User: The target is a bacterial Mor transcription activator domain-containing protein.

Target sequence: MTRENGPKFADKHGANAQADPIATDKIKNSAKNGEVACAVAFQIAEELKHSPAEIGKTIDLLDFRLMKCQLGLFGYGPAKKVVKPKAPKNQQLEEAIREALVGEKLSCRDAWSIASRFKVPKMTVSAACEALEIKIKPCQLGAF

Starting minibinder: QTEEERDYYHVEKYISQARTDEEWLAAWAEVLDDAESGAQRRRYLRFIREVADEYGLNAIVNQ

Here is the predicted structure of the unmutated complex.
């Protein structure tokens, strides 16, 4: 999913896309070998009062790679089986997931909201989605 | 080798995001509930410590 745009992430934003200079500097200083953890990207968005989408755009324009997805969907080595499925133990959790679907998919934003509401790890929601065969899309940072 | 790496990443995904005692307990419970053997449970416990060290979460873990 995160690699559908080939080798350059900036290409999905058009030839004349411009990065915010302050965000660019902050992301460059926080990246390690061109890689930025999802949590770090969100911290930067909060500090600069930018939307997650704006920070994701800046990361793409730098041709940097997002890592350590907080839903466990990508960025944890080359592994093919990214999230271990686990059926939700709470019927209300399953109902909340199904009620939040848009186009048969659960957005990353809604997955986080559900995790917060039920006081479970974000991974609990993504593991439930794997067991329910529900795809999670889109990423708040644009990685998927 | 690959199985041990998957176990490490499994633990990392749950544990690395915890910031409060409540979040720690929830993540810890999910990881240990997922253990399918005593050996895997021991690996999960070891990896919880290793992730905490990597992410600087020792104040939470030592509670």
């Amino acid at each position: 999913m995160t690699r559908e745009n080939g080798p350059k992430f900036a290409d999905k934003h058009g030839a004349n896309a411009q990065a915010d200079p302050i965000a660019t500097d902050k992301i460059k200083n926080s990246a390690k070998n061109g890689e930025v953890a999802c949590a770090v990207a969100f911290q930067i968005a909060e500090e600069l009062k930018h939307s997650p989408a704006e920070i994701g755009k800046t990361i793409d324009l730098l041709d940097f790679r997002l890592m350590k997805c907080q839903l466990g969907l990508f960025g944890y080595g080359p592994a093919k089986k990214v999230v271990k499925p686990k059926a939700p133990k709470n019927q209300q959790l399953e109902e909340a997931i199904r009620e939040a679907l848009v186009g048969e998919k659960l957005s990353c934003r809604d997955a986080w909201s559900i995790a917060s509401r039920f006081k479970v790890p974000k991974m609990t929601v993504s593991a439930a989605c794997e067991a329910l065969e529900i795809k999670i899309k889109p990423c708040q940072l644009g990685a998927f | 080798q690959t199985e041990e790496e998957r176990d490490y990443y499994h633990v990392e995904k749950y544990i690395s995001q915890a910031r409060t005692d409540e979040e720690w307990l929830a993540a810890w419970a999910e990881v240990l509930d997922d253990a399918e053997s005593g050996a895997q449970r021991r690996r999960y416990l070891r990896f919880i410590r290793e992730v905490a060290d990597e992410y600087g979460l020792n104040a939470i873990v030592n509670q």

Reply: All structures and outcomes here are computed predictions, with no experimental confirmation.

User: Binder Asp33 forms salt bridges with target Lys86 and Lys89. Tell me whether D33E leaves the binder holding the target better or worse than the parent sequence.

Reply: Far worse, by prediction. The binder has no reliable placement. The charge is unchanged, so the extra length may misplace the carboxylate.

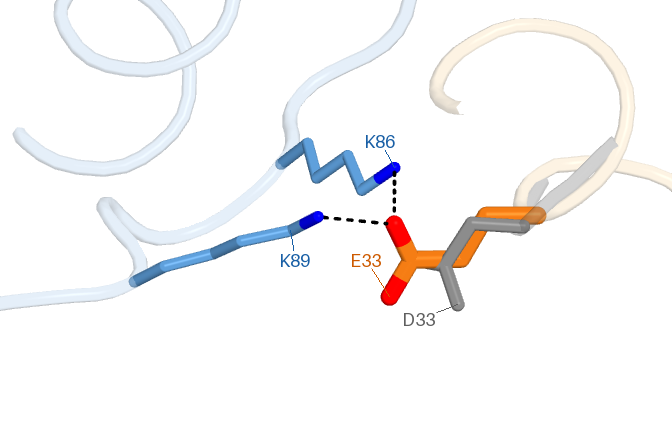
D33E beside target Lys86 and Lys89, with the old side chain gray, the new one orange and target residues blue. The close-ups each come from a single predicted structure, whose polar contacts are dashed; the discussion ignores those that don't recur across predictions.

User: Gln17, in a binder loop, packs against target Gln70 and hydrogen-bonds to its backbone. True or false: Q17T would impair recognition?

Reply: False; predicted recognition stays about steady, and the mutation is set aside. Threonine loses the hydrogen bond but still touches Gln70, which may suffice here.

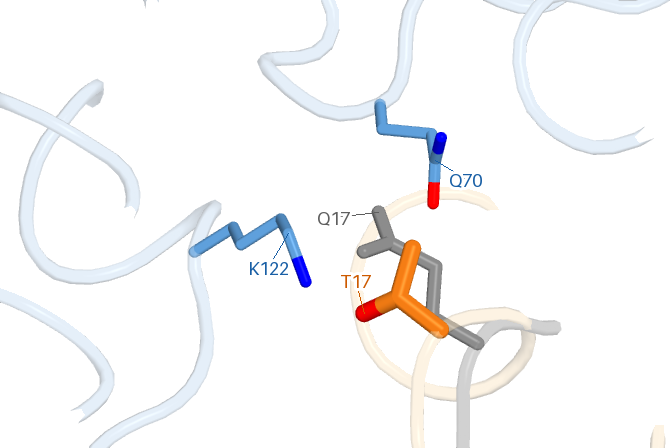
Q17T with target Gln70 and Lys122.

User: Binder Lys13, in helix 1, hydrogen-bonds to the target's Gly72 backbone and touches Tyr76 and Met123. Is K13G an upgrade or a downgrade?

Reply: Neither; a predicted sideways move, so Lys13 stays. Glycine only grazes Tyr76 and Met123. Binder His10 gains a hydrogen bond to the target's Val82 backbone, perhaps offsetting two lost links to target Lys84.

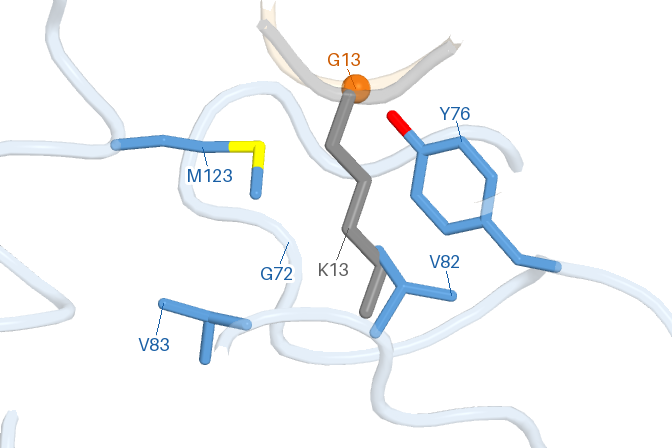
K13G with target Gly72, Tyr76, Val82 and Met123.

User: Binder His10, also in helix 1, rests against target Lys84. Would you keep H10D or drop it?

Reply: Drop it; predicted binding suffers badly. No dependable complex emerges, suggesting that an opposite charge cannot replace a ring against this lysine.

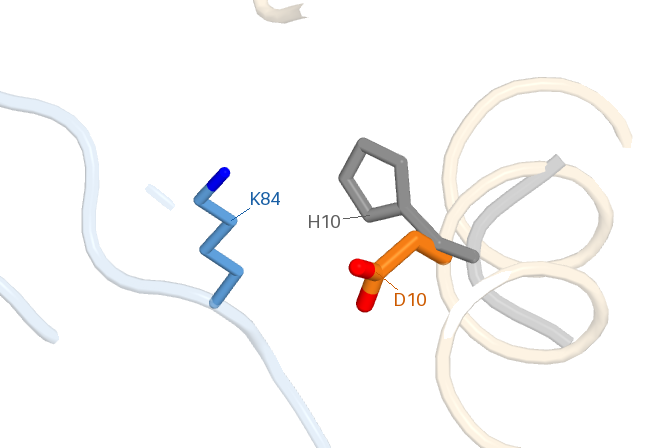
H10D overlaid on the earlier pose, with target Lys84.

User: Binder Asp34, in helix 2, pairs with target Lys86, and its backbone hydrogen-bonds to Lys84. How does D34H compare with the parent sequence?

Reply: It is predicted to bind far more weakly. Its position becomes uncertain, probably because the lysine-rich patch loses an acidic partner.

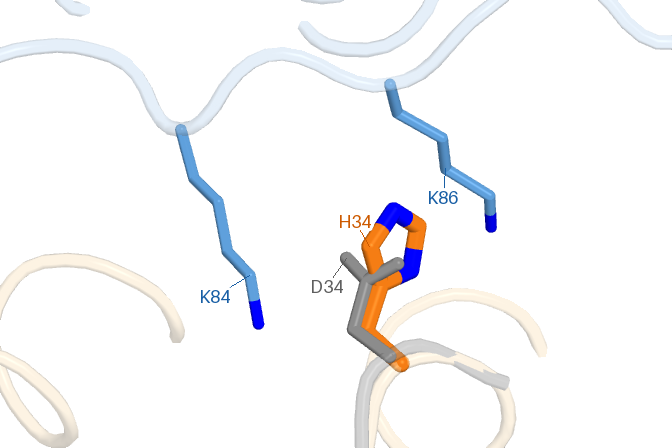
D34H overlaid on the earlier pose, with target Lys84 and Lys86.

User: Binder Asp21, in helix 2, has no stable target contact. Does the D21R variant bind the target better or worse than the parent sequence?

Reply: Better, by prediction, and this becomes the parent sequence. Arginine makes no stable contact either, so contacts don't explain the gain.

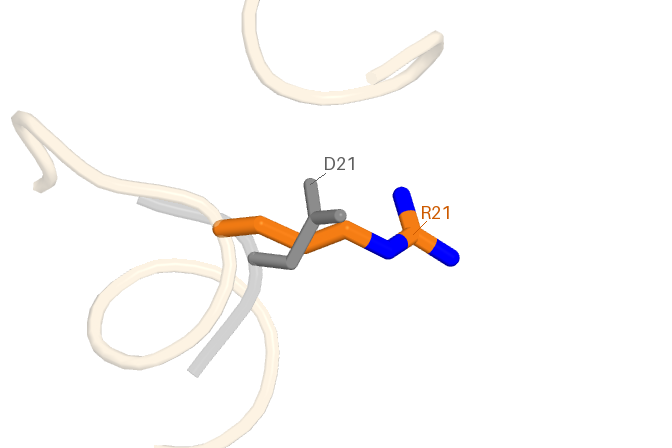
D21R, with no target residue near enough to draw.

User: Binder Gln17 hydrogen-bonds to the target's Gln70 backbone. True or false: Q17V would impair recognition?

Reply: True, predicted recognition is severely impaired. The binder finds no convincing fit, possibly because valine's short, nonpolar side chain cannot make that bond.

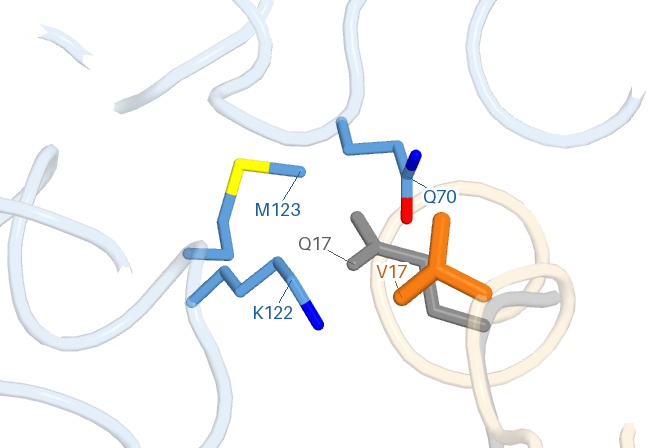
Q17V with target Gln70, Lys122 and Met123.

User: Binder Tyr44, in helix 3, just brushes target Lys84. Is Y44K an upgrade or a downgrade?

Reply: A large predicted downgrade. The complex is poorly defined. The binder may need tyrosine here, and the new charge could repel Lys84.

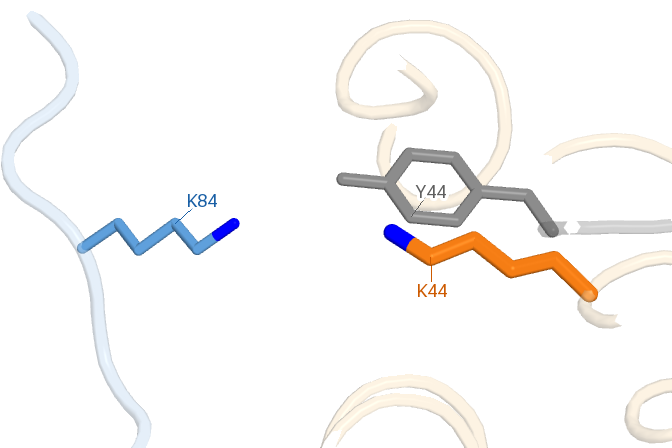
Y44K with target Lys84.

User: Binder His10 lies against target Lys84. Would you keep the H10F variant or drop it?

Reply: Drop it; modelled binding falls sharply. No clear binding mode appears. In this parent sequence, the surroundings may not accommodate a larger, nonpolar ring.

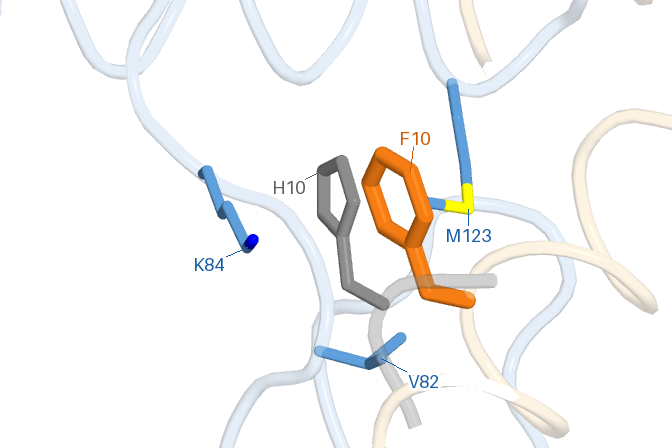
H10F with target Val82, Lys84 and Met123.

User: Binder Lys13 contacts target Gly72, Tyr76 and Met123. Describe how K13E binds compared with the parent sequence.

Reply: Far more weakly, by prediction. Glutamate touches target Gln70 and Met123 and hydrogen-bonds to Tyr76, but binder Tyr9, Glu12 and Gln17 each lose packing. An acid here may unsettle its neighbors.

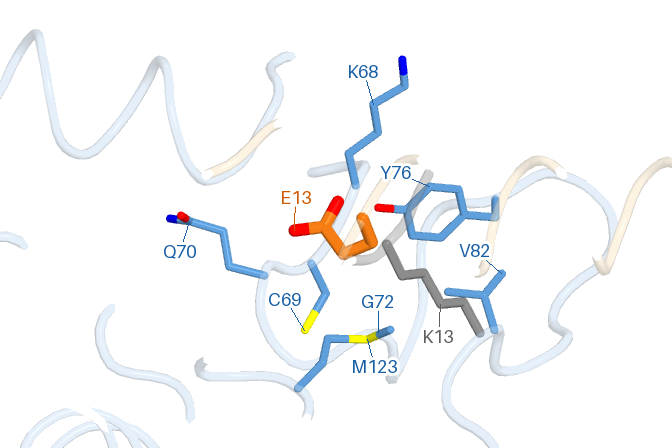
K13E with target Gln70, Gly72, Tyr76 and Met123.

User: Binder Ala26, in helix 2, sits against target Pro121. Tell me whether the A26L variant binds the target better or worse than the parent sequence.

Reply: Much worse, as modelled. Leucine only skims target Lys119 and Pro121, so its bulk probably prevents the close approach alanine allows.

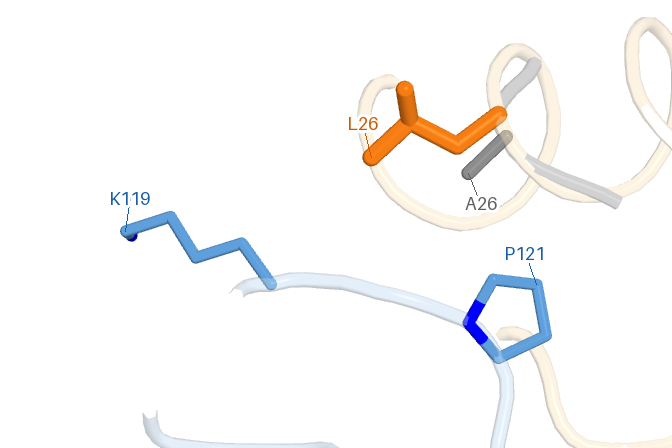
A26L with target Lys119 and Pro121.

User: Binder His10 touches target Lys84. True or false: H10Y would impair recognition?

Reply: True, predicted recognition is greatly impaired. The binder cannot be placed reliably. As with phenylalanine, a bigger ring may not suit the present neighbors.

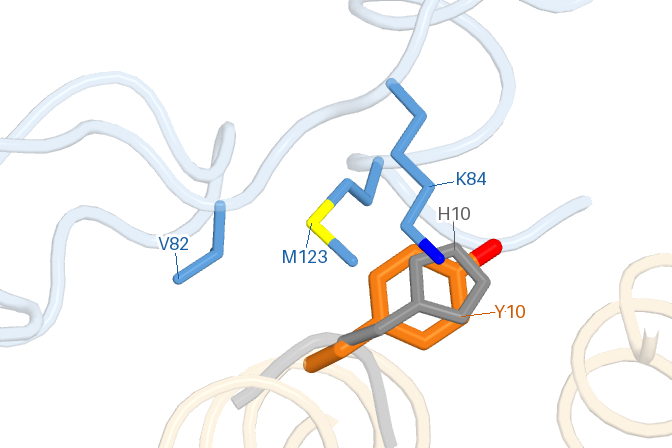
H10Y with target Val82, Lys84 and Met123.

User: Binder Tyr44 lightly touches target Lys84. Is Y44F an upgrade or a downgrade?

Reply: A steep predicted downgrade. No trustworthy arrangement remains. Only the hydroxyl is removed, suggesting that it matters, perhaps as a polar partner for Lys84.

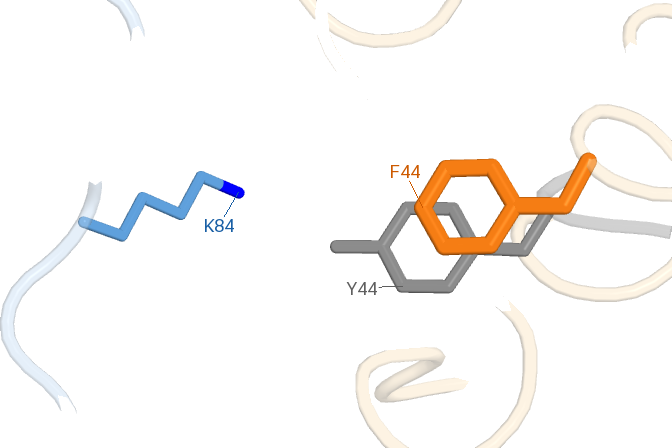
Y44F with target Lys84.

User: Binder Glu30, in helix 2, forms a salt bridge with target Lys86, touches Pro121 and hydrogen-bonds to Thr124. Keep E30L or drop it?

Reply: Drop it; expected binding suffers heavily. The interface becomes uncertain, probably because leucine supplies neither polar interaction.

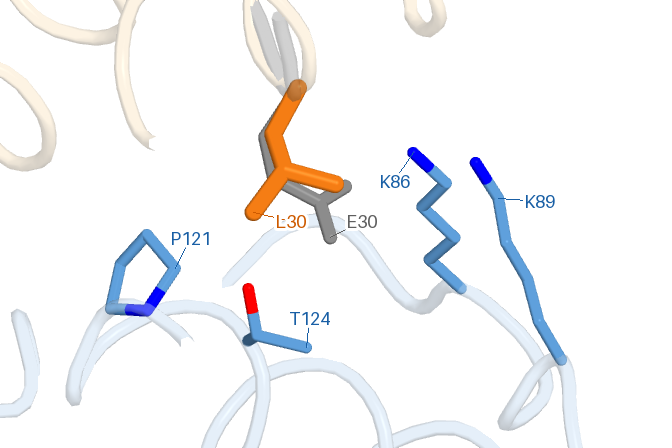
E30L overlaid on the earlier pose, with target Lys86, Lys89, Pro121 and Thr124.

User: How does E30W, replacing that same glutamate, compare with the parent sequence?

Reply: It is expected to bind much more weakly. Again there is no settled fit; more packing surface apparently cannot replace the carboxylate.

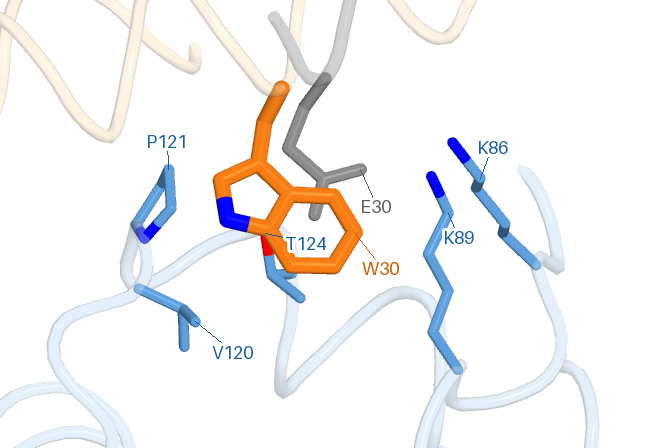
E30W with target Lys86, Lys89, Pro121 and Thr124.

User: Binder Gln17 still bonds to target Gln70. With D21R now in place, does Q17T leave the binder holding the target better or worse than the parent sequence?

Reply: Far worse, by prediction. The previously neutral mutation now leaves no credible placement. Glutamine's hydrogen bond may matter more here, though the contacts don't show why.

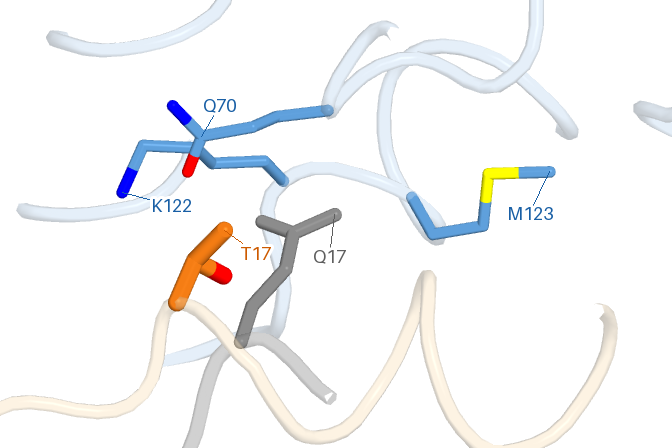
Q17T with target Gln70, Lys122 and Met123.

User: Binder Lys13 still meets target Gly72, Tyr76 and Met123. True or false: K13G would impair recognition in this parent sequence?

Reply: False; predicted recognition improves, and K13G is carried forward. Glycine hardly touches Tyr76 and Met123, and binder Glu36 loses its salt bridge to target Lys84. However, binder Tyr9 now packs against target Val82, and binder His10 hydrogen-bonds to that valine's backbone. Removing the long side chain may let helix 1 settle differently.

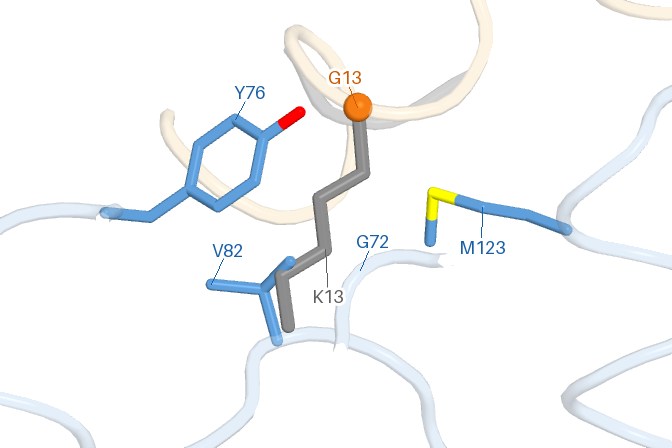
K13G with target Gly72, Tyr76, Val82 and Met123.

User: Binder Asp33, in helix 2, bridges target Lys86 and Lys89. Is D33F an upgrade or a downgrade?

Reply: A major predicted downgrade. Phenylalanine merely brushes Lys89, and losing both salt bridges is the likely cause.

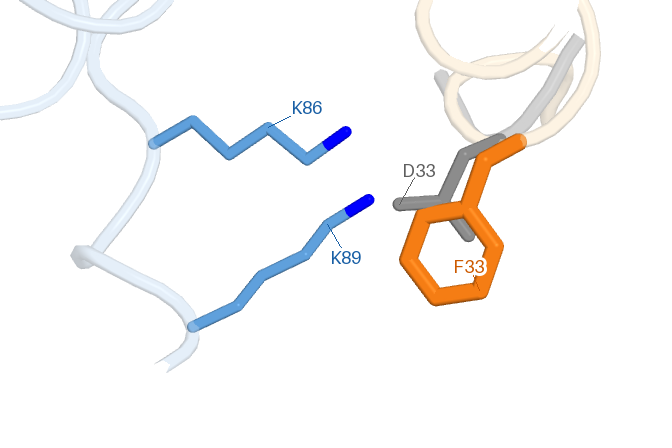
D33F with target Lys86 and Lys89.

User: Binder His10 now bonds to the target's Val82 backbone and rests against Lys84. Would you keep H10F or drop it here?

Reply: Keep it; predicted binding improves. Phenylalanine gives up the hydrogen bond but retains the Lys84 packing, while binder Asp34 switches its salt bridge from target Lys86 to Lys84. This variant differs from the earlier H10F variant only by K13G, so glycine one helical turn away may make room for the ring.

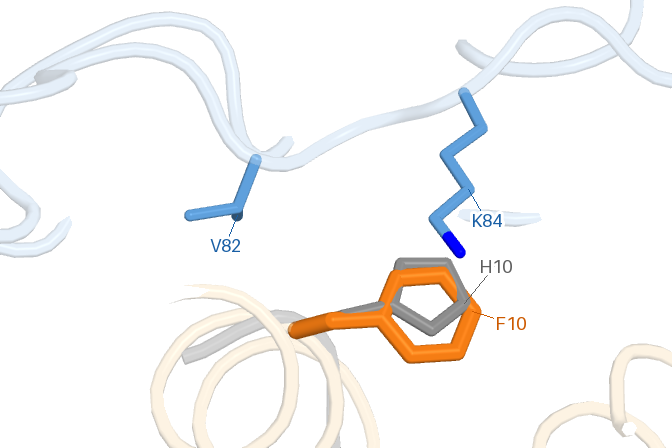
H10F with target Val82 and Lys84.

User: Which design is best overall?

Reply: The one carrying D21R, K13G and H10F, which has a confidently modelled interface and is predicted to bind far better than the start.

Final sequence: QTEEERDYYFVEGYISQARTREEWLAAWAEVLDDAESGAQRRRYLRFIREVADEYGLNAIVNQ

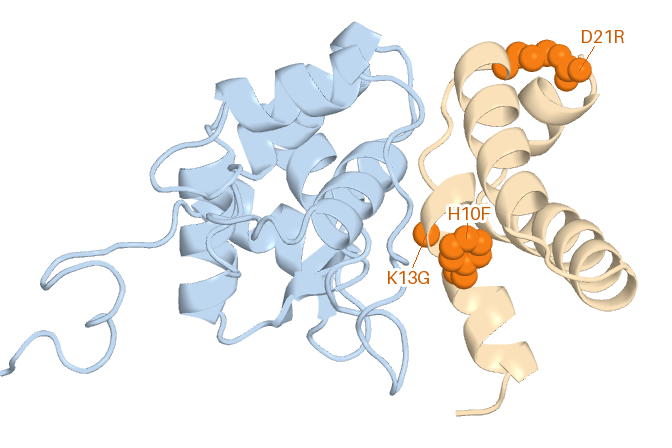
The final complex, with the target pale blue, the binder pale orange and the changed side chains as orange spheres.

User: What does this target want from a binder?

Reply: The predictions favor an acidic helix 2 facing the target's lysine-rich loop: binder Glu30 pairs with Lys86 and hydrogen-bonds to target Thr124, Asp33 pairs with Lys86 and Lys89, and Asp34 with Lys84. Target Lys84 also takes ring packing from binder Phe10 and a hydrogen bond from binder Tyr44.

They favor small side chains at binder position 26, against target Pro121, and at position 13, where glycine appears to make Phe10 useful. Binder Gln17 supplies the reach and polarity for the target's Gln70 backbone, and binder Arg21 helps without a steady contact. Binder Tyr9, Glu12 and Tyr14 meet target Tyr76, Lys68 and Met123 respectively, though no variant tests them.

The predictions disfavor replacing those helix 2 acids, even lengthening Asp33 to glutamate. They also argue against acids at binder positions 10 and 13, bulk at 26, shortening Gln17 and removing the Tyr44 hydroxyl. Several preferences depend on the rest of the binder, so a mutation can be worth revisiting once the parent sequence changes.